# Reading a minibinder's interface with an archaeal LpdD-like protein

Our starting design was a 68-residue minibinder with three helices, modelled against the helical surface of an archaeal LpdD-like chaperone-like domain-containing protein.

The target sequence: MIMAGEGKHRVWLRKQELDKGLVLMLGGGESSHVGGAAYVTPDGDEDIMEVKGHHDMKVLLPIARGACEKYGVPVMAVGGIHIENASKSDIELLVSNCMELLKCI

The starting binder: SEEEKDEAARRIRAMIREAVESGSEEKEEAAWKKLYEMAKEEKDKDIAILIRGFAEAAEAFFLDLYNQ

The two are predicted to dock like this:
């Protein structure tokens, strides 16, 4: 399990390898939830699912794209991060911490 | 190398923080566009993937703010 950040800004990624694919689960913040999913293939296909009112695709899609490019396999990234009444600063830090997870994939 | 990835991440975070602190949409847009350019020029595949991830996330973050 890969982690970045601290406190209410801490995020984590679980990676499950398959023979021809990769499943990623993203969580953290004050609570974790399923705010969306991103499916990316080496052929360039992308499918997204976003729960209304949630904006987790801002991190799920870049993570799925990065992992797919690195490993050359289909990637499914699922999850989401929530901070109650998040400020612009909170969101920026969460995004930055989520991209730190991509550094370690 | 891990050191190179760490340095790249620190530089990118500083660029984005500076753009956010400026309060300027023009500077914010310039920042993520610069990151896309840096990713294209980067020879190390792992570092290029990292830079592009930051660029994509920053673009999405700033565009969402502009629409609120």
């Amino acid at each position: 399990m890969i982690m970045a950040g601290e406190g209410k800004h801490r995020v984590w990624l679980r990676k499950q390898e398959l023979d021809k694919g990769l499943v990623l689960m993203l969580g953290g913040g004050e609570s974790s939830h399923v705010g969306g999913a991103a499916y990316v293939t080496p052929d360039g296909d992308e499918d997204i699912m976003e729960v209304k009112g949630h904006h987790d695709m801002k991190v799920l899609l870049p993570i799925a794209r990065g992992a797919c490019e690195k490993y050359g396999v289909p990637v499914m990234a699922v999850g989401g991060i929530h901070i109650e009444n998040a400020s612009k600063s909170d969101i920026e830090l969460l995004v930055s911490n989520c991209m730190e997870l991509l550094k370690c994939i | 190398s891990e050191e190179e990835k760490d340095e790249a991440a620190r530089r990118i975070r500083a660029m984005i923080r500076e753009a956010v602190e400026s309060g300027s949409e023009e500077k914010e847009e310039a920042a993520w566009k610069k990151l896309y350019e840096m990713a294209k020029e980067e020879k190390d595949k792992d570092i290029a993937i990292l830079i592009r991830g930051f660029a994509e996330a920053a673009e999405a973050f700033f565009l969402d703010l502009y629409n609120q």

The binder presented mainly its first and third helices. On the first, Asp6 and Arg13 formed salt bridges with the target's Lys103 and Glu100. The third ran from the target's Glu69 and Lys70, across Met99, to Lys58 and Ile91.

All the structures and outcomes were computed rather than measured, with each change in binding reflecting how a predictive model judged that variant's interface. Each variant was made from, and compared with, the best design up to that point, which we will call the parent sequence.

## 1. Glycine 53 to aspartate

We begin in the binder's third helix, with glycine 53 to aspartate. The glycine only grazed the target's Pro62, Met99 and Leu102.

The predicted effect was negative, and the parent sequence stayed. The model could no longer place the binder reliably. Those target neighbours are nonpolar, so a carboxylate among them would probably give up water without finding a compensating partner.

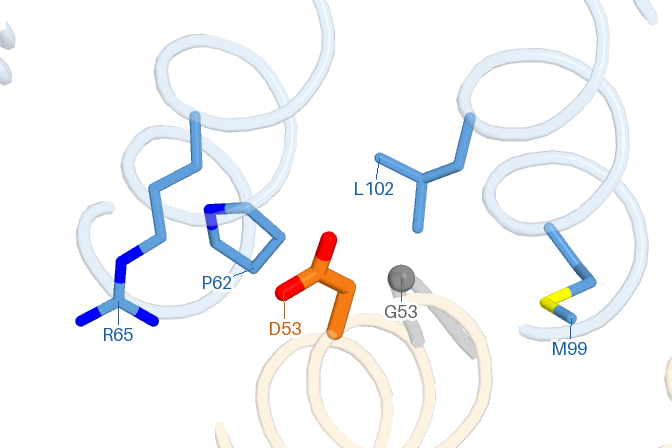
Glycine 53 to aspartate beside target Pro62, Arg65, Met99 and Leu102, with the old side chain gray, the new one orange and target residues blue, as in all the close-ups. The close-ups each come from a single predicted structure, whose polar contacts are dashed; the discussion ignores those that don't recur across predictions.

## 2. Glycine 53 to serine

At the same position, with its faint contact with target Pro62, Met99 and Leu102, came glycine 53 to serine.

This replacement was predicted to be neutral and was not adopted. Ser53 rested against the target's Leu102. Elsewhere, the binder's Ile12, Leu50 and Phe54 gained nonpolar contacts, while its Lys45 let go of target Glu69. The site apparently had room for a small, uncharged side chain, with gains and losses roughly cancelling.

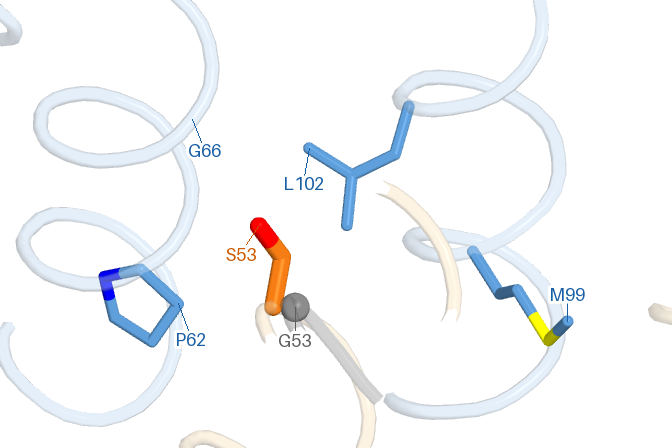
Glycine 53 to serine, with target Pro62, Gly66, Met99 and Leu102.

## 3. Alanine 31 to valine, glutamate 59 to arginine, phenylalanine 61 to leucine

This variant combined alanine 31 to valine in the second helix with glutamate 59 to arginine and phenylalanine 61 to leucine in the third. Of the old residues, only Phe61 touched the target consistently, at Ile91 and Glu92.

The predicted effect was strongly positive, and the variant became the parent sequence. Leu61 lay against target Glu92, while Val31 and Arg59 made no lasting contact. Farther away, the binder's Asp46 gained a salt bridge to target Lys70, Leu50 reached Leu102, and Arg13 reached Asn97. The binder's Lys5 also lost its unfavorable closeness to target Lys70. The whole binder may have seated itself better, but we cannot credit any one replacement.

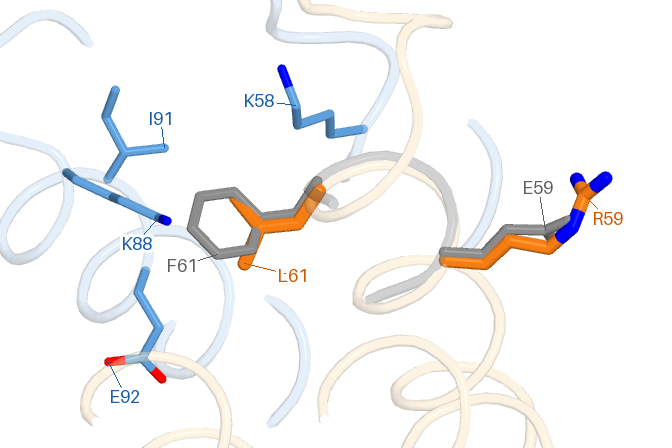
Phenylalanine 61 to leucine and glutamate 59 to arginine, with target Lys58, Lys88, Ile91 and Glu92.

## 4. Lysine 45 to glutamate

Now consider a charge reversal in the third helix, lysine 45 to glutamate. The lysine formed a hydrogen bond to the backbone of the target's Glu69.

The change was predicted to be strongly deleterious, and we kept the parent sequence. No dependable binding arrangement emerged. A glutamate side chain cannot donate that hydrogen bond, and it would bring negative charge toward an acidic target residue; either could have contributed.

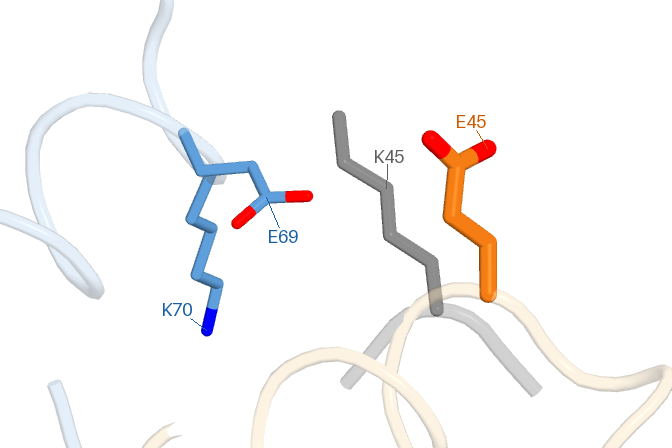
Lysine 45 to glutamate, with target Glu69 and Lys70.

## 5. Leucine 50 to alanine, arginine 52 to methionine, asparagine 67 to histidine

Next, the third helix received leucine 50 to alanine, arginine 52 to methionine and asparagine 67 to histidine. Leu50 lay against the target's Leu102 and Lys103, Arg52 formed a salt bridge with its Glu69, and Asn67 had no regular partner.

Together they had a large negative predicted effect and were discarded. The binder's position became uncertain. Alanine would offer less nonpolar surface and methionine could not keep the salt bridge, but this variant could not separate those costs from any effect of the histidine.

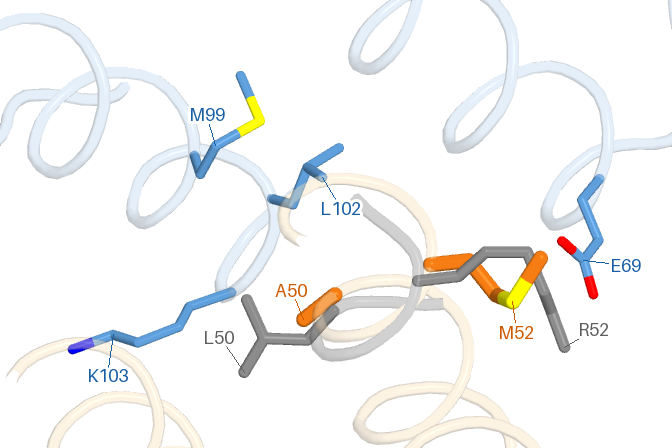
Leucine 50 to alanine and arginine 52 to methionine, laid onto the parent's pose, with target Glu69, Met99, Leu102 and Lys103.

## 6. Arginine 13 to lysine

Let us move to the first helix, for arginine 13 to lysine. The arginine leaned on the target's Ser96 and Asn97, hydrogen-bonded to Asn97 and made a salt bridge with Glu100.

Lysine was predicted to be highly deleterious, so arginine remained. The model found no convincing placement, even though the positive charge was preserved. Arginine's broad guanidinium group can donate hydrogen bonds in several directions, and lysine's single amino group probably could not serve the same set of partners.

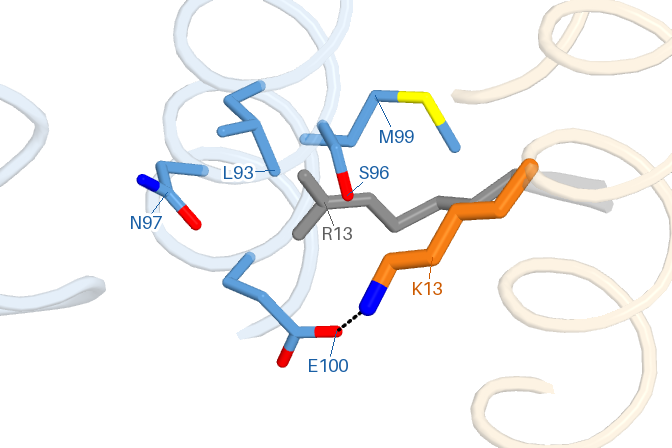
Arginine 13 to lysine, with target Leu93, Ser96, Asn97, Met99 and Glu100.

## 7. Arginine 13 to alanine

Staying there, we come to arginine 13 to alanine, again replacing the side chain that engaged target Ser96, Asn97 and Glu100.

The predicted effect was sharply negative, leaving the parent sequence unchanged. This complex was also poorly defined. A methyl group offers neither reach nor polar bonding, and the two results together suggested that the site depended on arginine's shape and hydrogen bonding, with charge alone being insufficient.

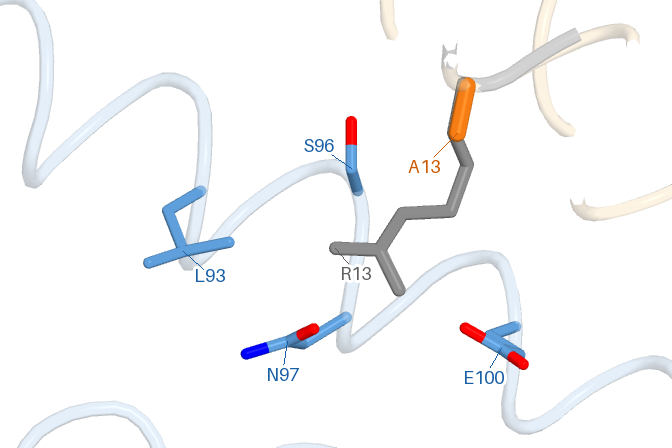
Arginine 13 to alanine, laid onto the parent's pose, with target Leu93, Ser96, Asn97 and Glu100.

## 8. Alanine 57 to arginine

Back in the third helix, the replacement was alanine 57 to arginine. The alanine's methyl group sat against the target's Met99.

This was predicted to be severely deleterious and went no further. The model did not settle on a trustworthy complex. Since even a methyl group already met the target here, a long, charged side chain probably had nowhere to go.

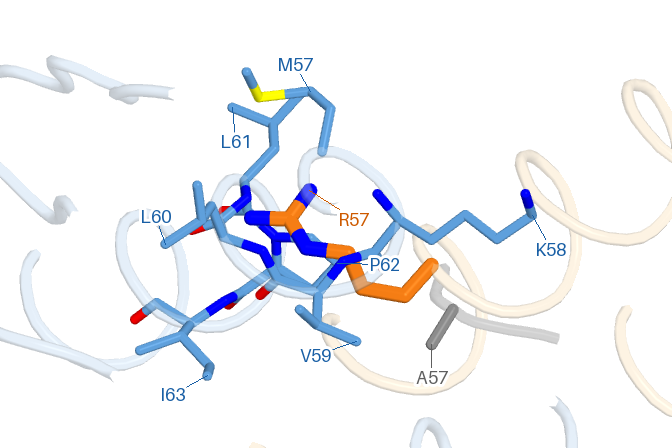
Alanine 57 to arginine, laid onto the parent's pose, with target Met57, Lys58, Val59, Leu60, Leu61, Pro62 and Ile63.

## 9. Phenylalanine 54 to tyrosine

About a helical turn away, phenylalanine 54 to tyrosine added a hydroxyl to a ring that lay across the target's Ser96, Met99 and Glu100.

The predicted effect was negative, and phenylalanine was retained. Of those partners, Tyr54 kept only Met99. The binder's Arg13 lost target Asn97 and its Asp46 lost the bridge to Lys70, although its Asp64 gained contacts with target His55 and Lys58. The hydroxyl may have been hard to accommodate, nudging the ring and its surroundings out of place.

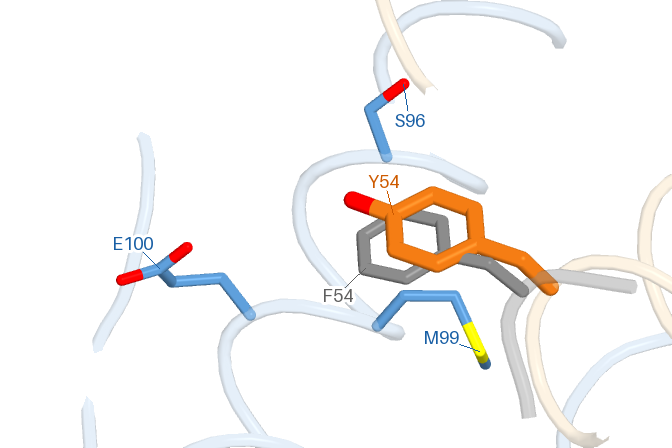
Phenylalanine 54 to tyrosine, with target Ser96, Met99 and Glu100.

## 10. Isoleucine 49 to valine

Isoleucine 49 to valine shortened a third-helix side chain by one carbon. The isoleucine nestled against the target's Gly66, Glu69 and Lys70.

For this variant the predicted effect was strongly negative, and the parent sequence stood. The docking became unreliable. A glycine in a helix leaves a shallow hollow, here flanked by the aliphatic stems of glutamate and lysine, and valine may have been too short to fill it.

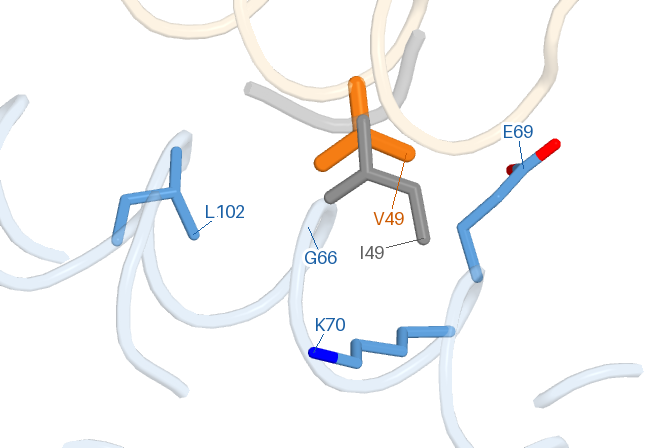
Isoleucine 49 to valine, with target Gly66, Glu69, Lys70 and Leu102.

## 11. Lysine 5 to glutamine, isoleucine 49 to tyrosine, leucine 61 to glutamate

Here lysine 5 to glutamine, in the first helix, accompanied isoleucine 49 to tyrosine and leucine 61 to glutamate. Lys5 touched the target's Lys103 and hydrogen-bonded to its backbone. Ile49 covered target Gly66, Glu69 and Lys70, and Leu61 met Glu92.

The combination was predicted to be very deleterious and was set aside. It gave no credible binding geometry. Tyrosine might have crowded the hollow, Glu61 might have been repelled by target Glu92, and glutamine might have missed the backbone bond. We cannot say which mattered.

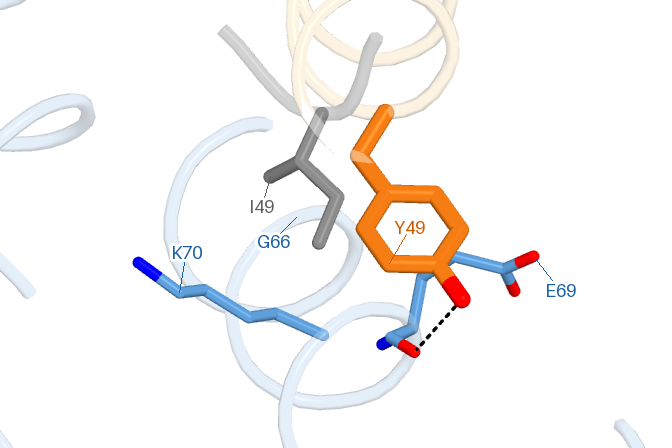
Isoleucine 49 to tyrosine, with target Gly66, Glu69 and Lys70.

## 12. Alanine 57 to leucine

We return to the alanine facing target Met99, this time with alanine 57 to leucine.

The predicted effect was large and negative, so the replacement was dropped. Leu57 did reach the target's Val59 and Pro62 as well as Met99, but the whole binder shifted. Its Lys5 stopped resting on target Lys103 and again approached Lys70, while its Arg13 traded the hydrogen bond to Asn97 for one to the backbone of Ser96. Since uncharged leucine fared poorly just as arginine had, size was the likely problem. Extra local contact apparently came at the expense of the overall fit.

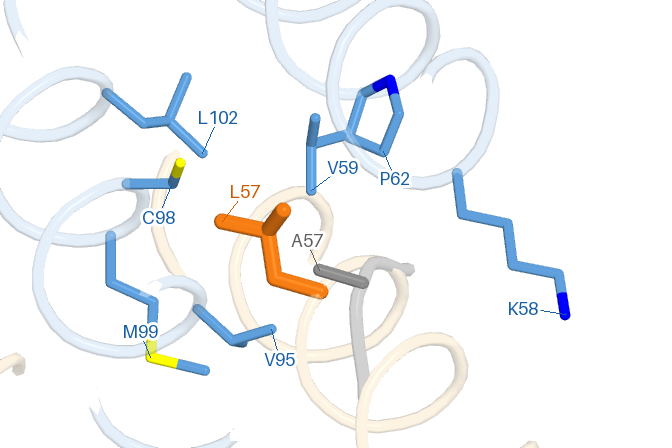
Alanine 57 to leucine, with target Lys58, Val59, Pro62, Val95, Cys98, Met99 and Leu102.

## 13. Isoleucine 49 to glutamate

With isoleucine 49 to glutamate, an acid took the place of the side chain lying on target Gly66, Glu69 and Lys70.

Glutamate was predicted to be strongly deleterious, and isoleucine stayed. The binder had no well-supported position. One might imagine a salt bridge to target Lys70, but Glu69 was also adjacent. As with valine, the likely lesson was that this patch favored a well-fitting nonpolar side chain, despite its charged rim.

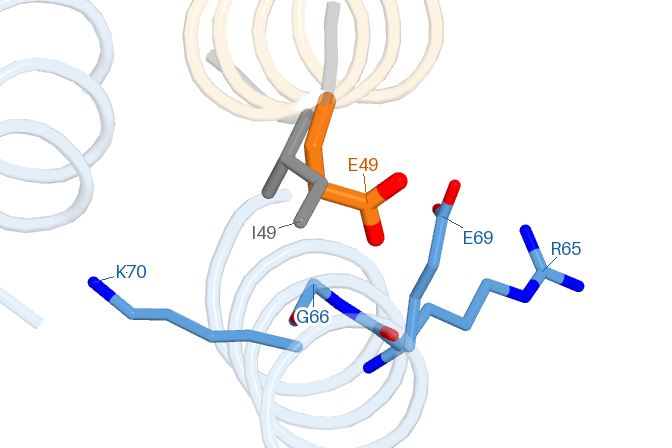
Isoleucine 49 to glutamate, laid onto the parent's pose, with target Arg65, Gly66, Glu69 and Lys70.

## 14. Alanine 9 to valine

In the first helix, alanine 9 to valine enlarged a residue that touched the target's Glu100.

The replacement was predicted to be beneficial, and this variant became the parent sequence. Val9 touched the same glutamate, with no contacts gained or lost elsewhere. It may have covered the aliphatic part of that side chain more fully, but the contacts alone did not explain the gain.

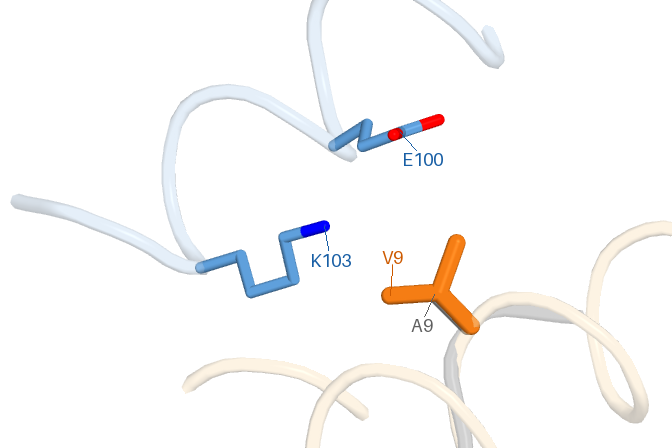
Alanine 9 to valine, with target Glu100 and Lys103.

## 15. Aspartate 6 to tyrosine, arginine 13 to asparagine, glutamine 68 to asparagine

This variant brought together aspartate 6 to tyrosine, arginine 13 to asparagine and, at the binder's tail, glutamine 68 to asparagine. Asp6 formed a salt bridge with the target's Lys103, Arg13 engaged its Ser96, Asn97 and Glu100, and Gln68 touched its His55.

The predicted effect was heavily negative, and none of these was carried forward. The model was unsure where the binder belonged. Neither first-helix replacement could keep its salt bridge. The earlier variants made the loss of Arg13 a plausible cause, although the other replacements may also have contributed.

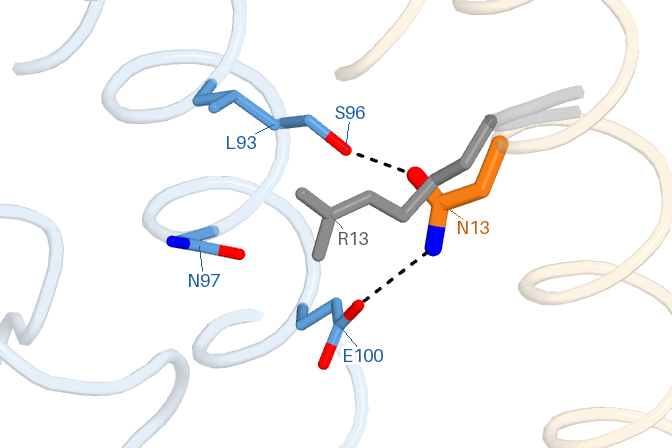
Arginine 13 to asparagine, with target Leu93, Ser96, Asn97 and Glu100.

## 16. Phenylalanine 54 to leucine

Phenylalanine 54 to leucine put a branched aliphatic group where the ring had covered target Ser96, Met99 and Glu100.

Leucine was predicted to be markedly more deleterious than a simple loss of polish, a large setback that left the parent sequence in place. No reliable complex was obtained. Taken with the smaller penalty for tyrosine, this suggested that the site favored a broad, flat ring, preferably without a polar tip.

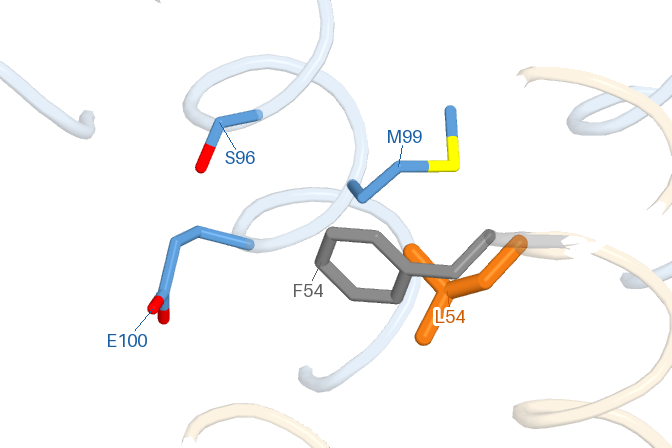
Phenylalanine 54 to leucine, with target Ser96, Met99 and Glu100.

## 17. Alanine 57 to glycine

Alanine 57 to glycine removed the methyl group that rested on the target's Met99.

The predicted effect was positive, and the variant became the parent sequence. Gly57 only brushed target Val95 and Met99. Farther along the helix, the binder's Leu61 gained contact with target Ile91 and its Asp64 formed a salt bridge with Lys58, while its Tyr66 lost contact with that lysine. Glycine usually costs helix stability, but here it probably let the helix settle closer, consistent with the penalties for leucine and arginine.

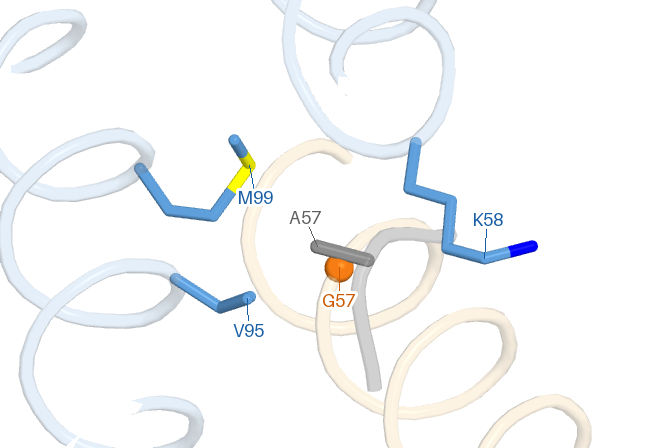
Alanine 57 to glycine, with target Lys58, Val95 and Met99.

## What the predictions favored

That variant was the best overall, with a confidently modelled interface and far better predicted binding than the start. It carried alanine 9 to valine, alanine 31 to valine, alanine 57 to glycine, glutamate 59 to arginine and phenylalanine 61 to leucine.

The final binder: SEEEKDEAVRRIRAMIREAVESGSEEKEEAVWKKLYEMAKEEKDKDIAILIRGFAEGARALFLDLYNQ

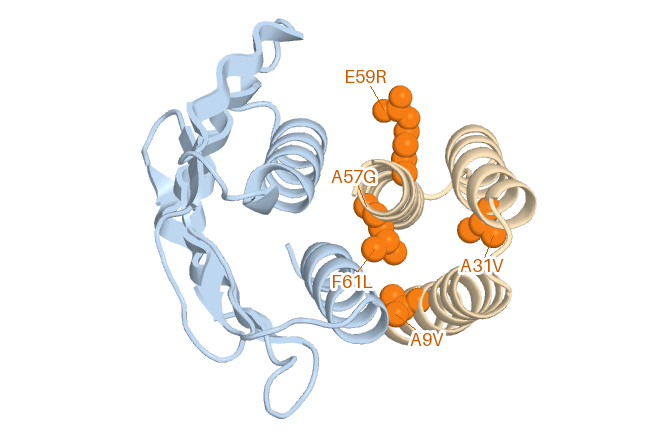
The final complex, with the target pale blue, the binder pale orange and the side chains that differ from the start as orange spheres.

So what did this target want from a binder? Along the third helix, the predictions favored closely fitted nonpolar side chains: Ile49 over target Gly66 and Phe54 across target Met99. Beside them, they favored very little bulk, with glycine or serine at 53 and glycine at 57. Leu50 and Leu61 extended that surface, though neither was tested alone.

On the first helix, they favored Arg13 for target Asn97 and Glu100, with valine at 9. Around the edges, Lys45 was preferred to glutamate beside target Glu69. The modelled salt bridges from binder Asp6, Arg17, Asp46, Arg52, Glu56 and Asp64 complemented the target's charges, but their individual worth was not established.

The predictions argued against acids at binder positions 45, 49 and 53, and against large side chains at 57. They also discouraged seemingly conservative replacements at 13, 49 and 54, where keeping the charge or the nonpolar character was not enough without the shape.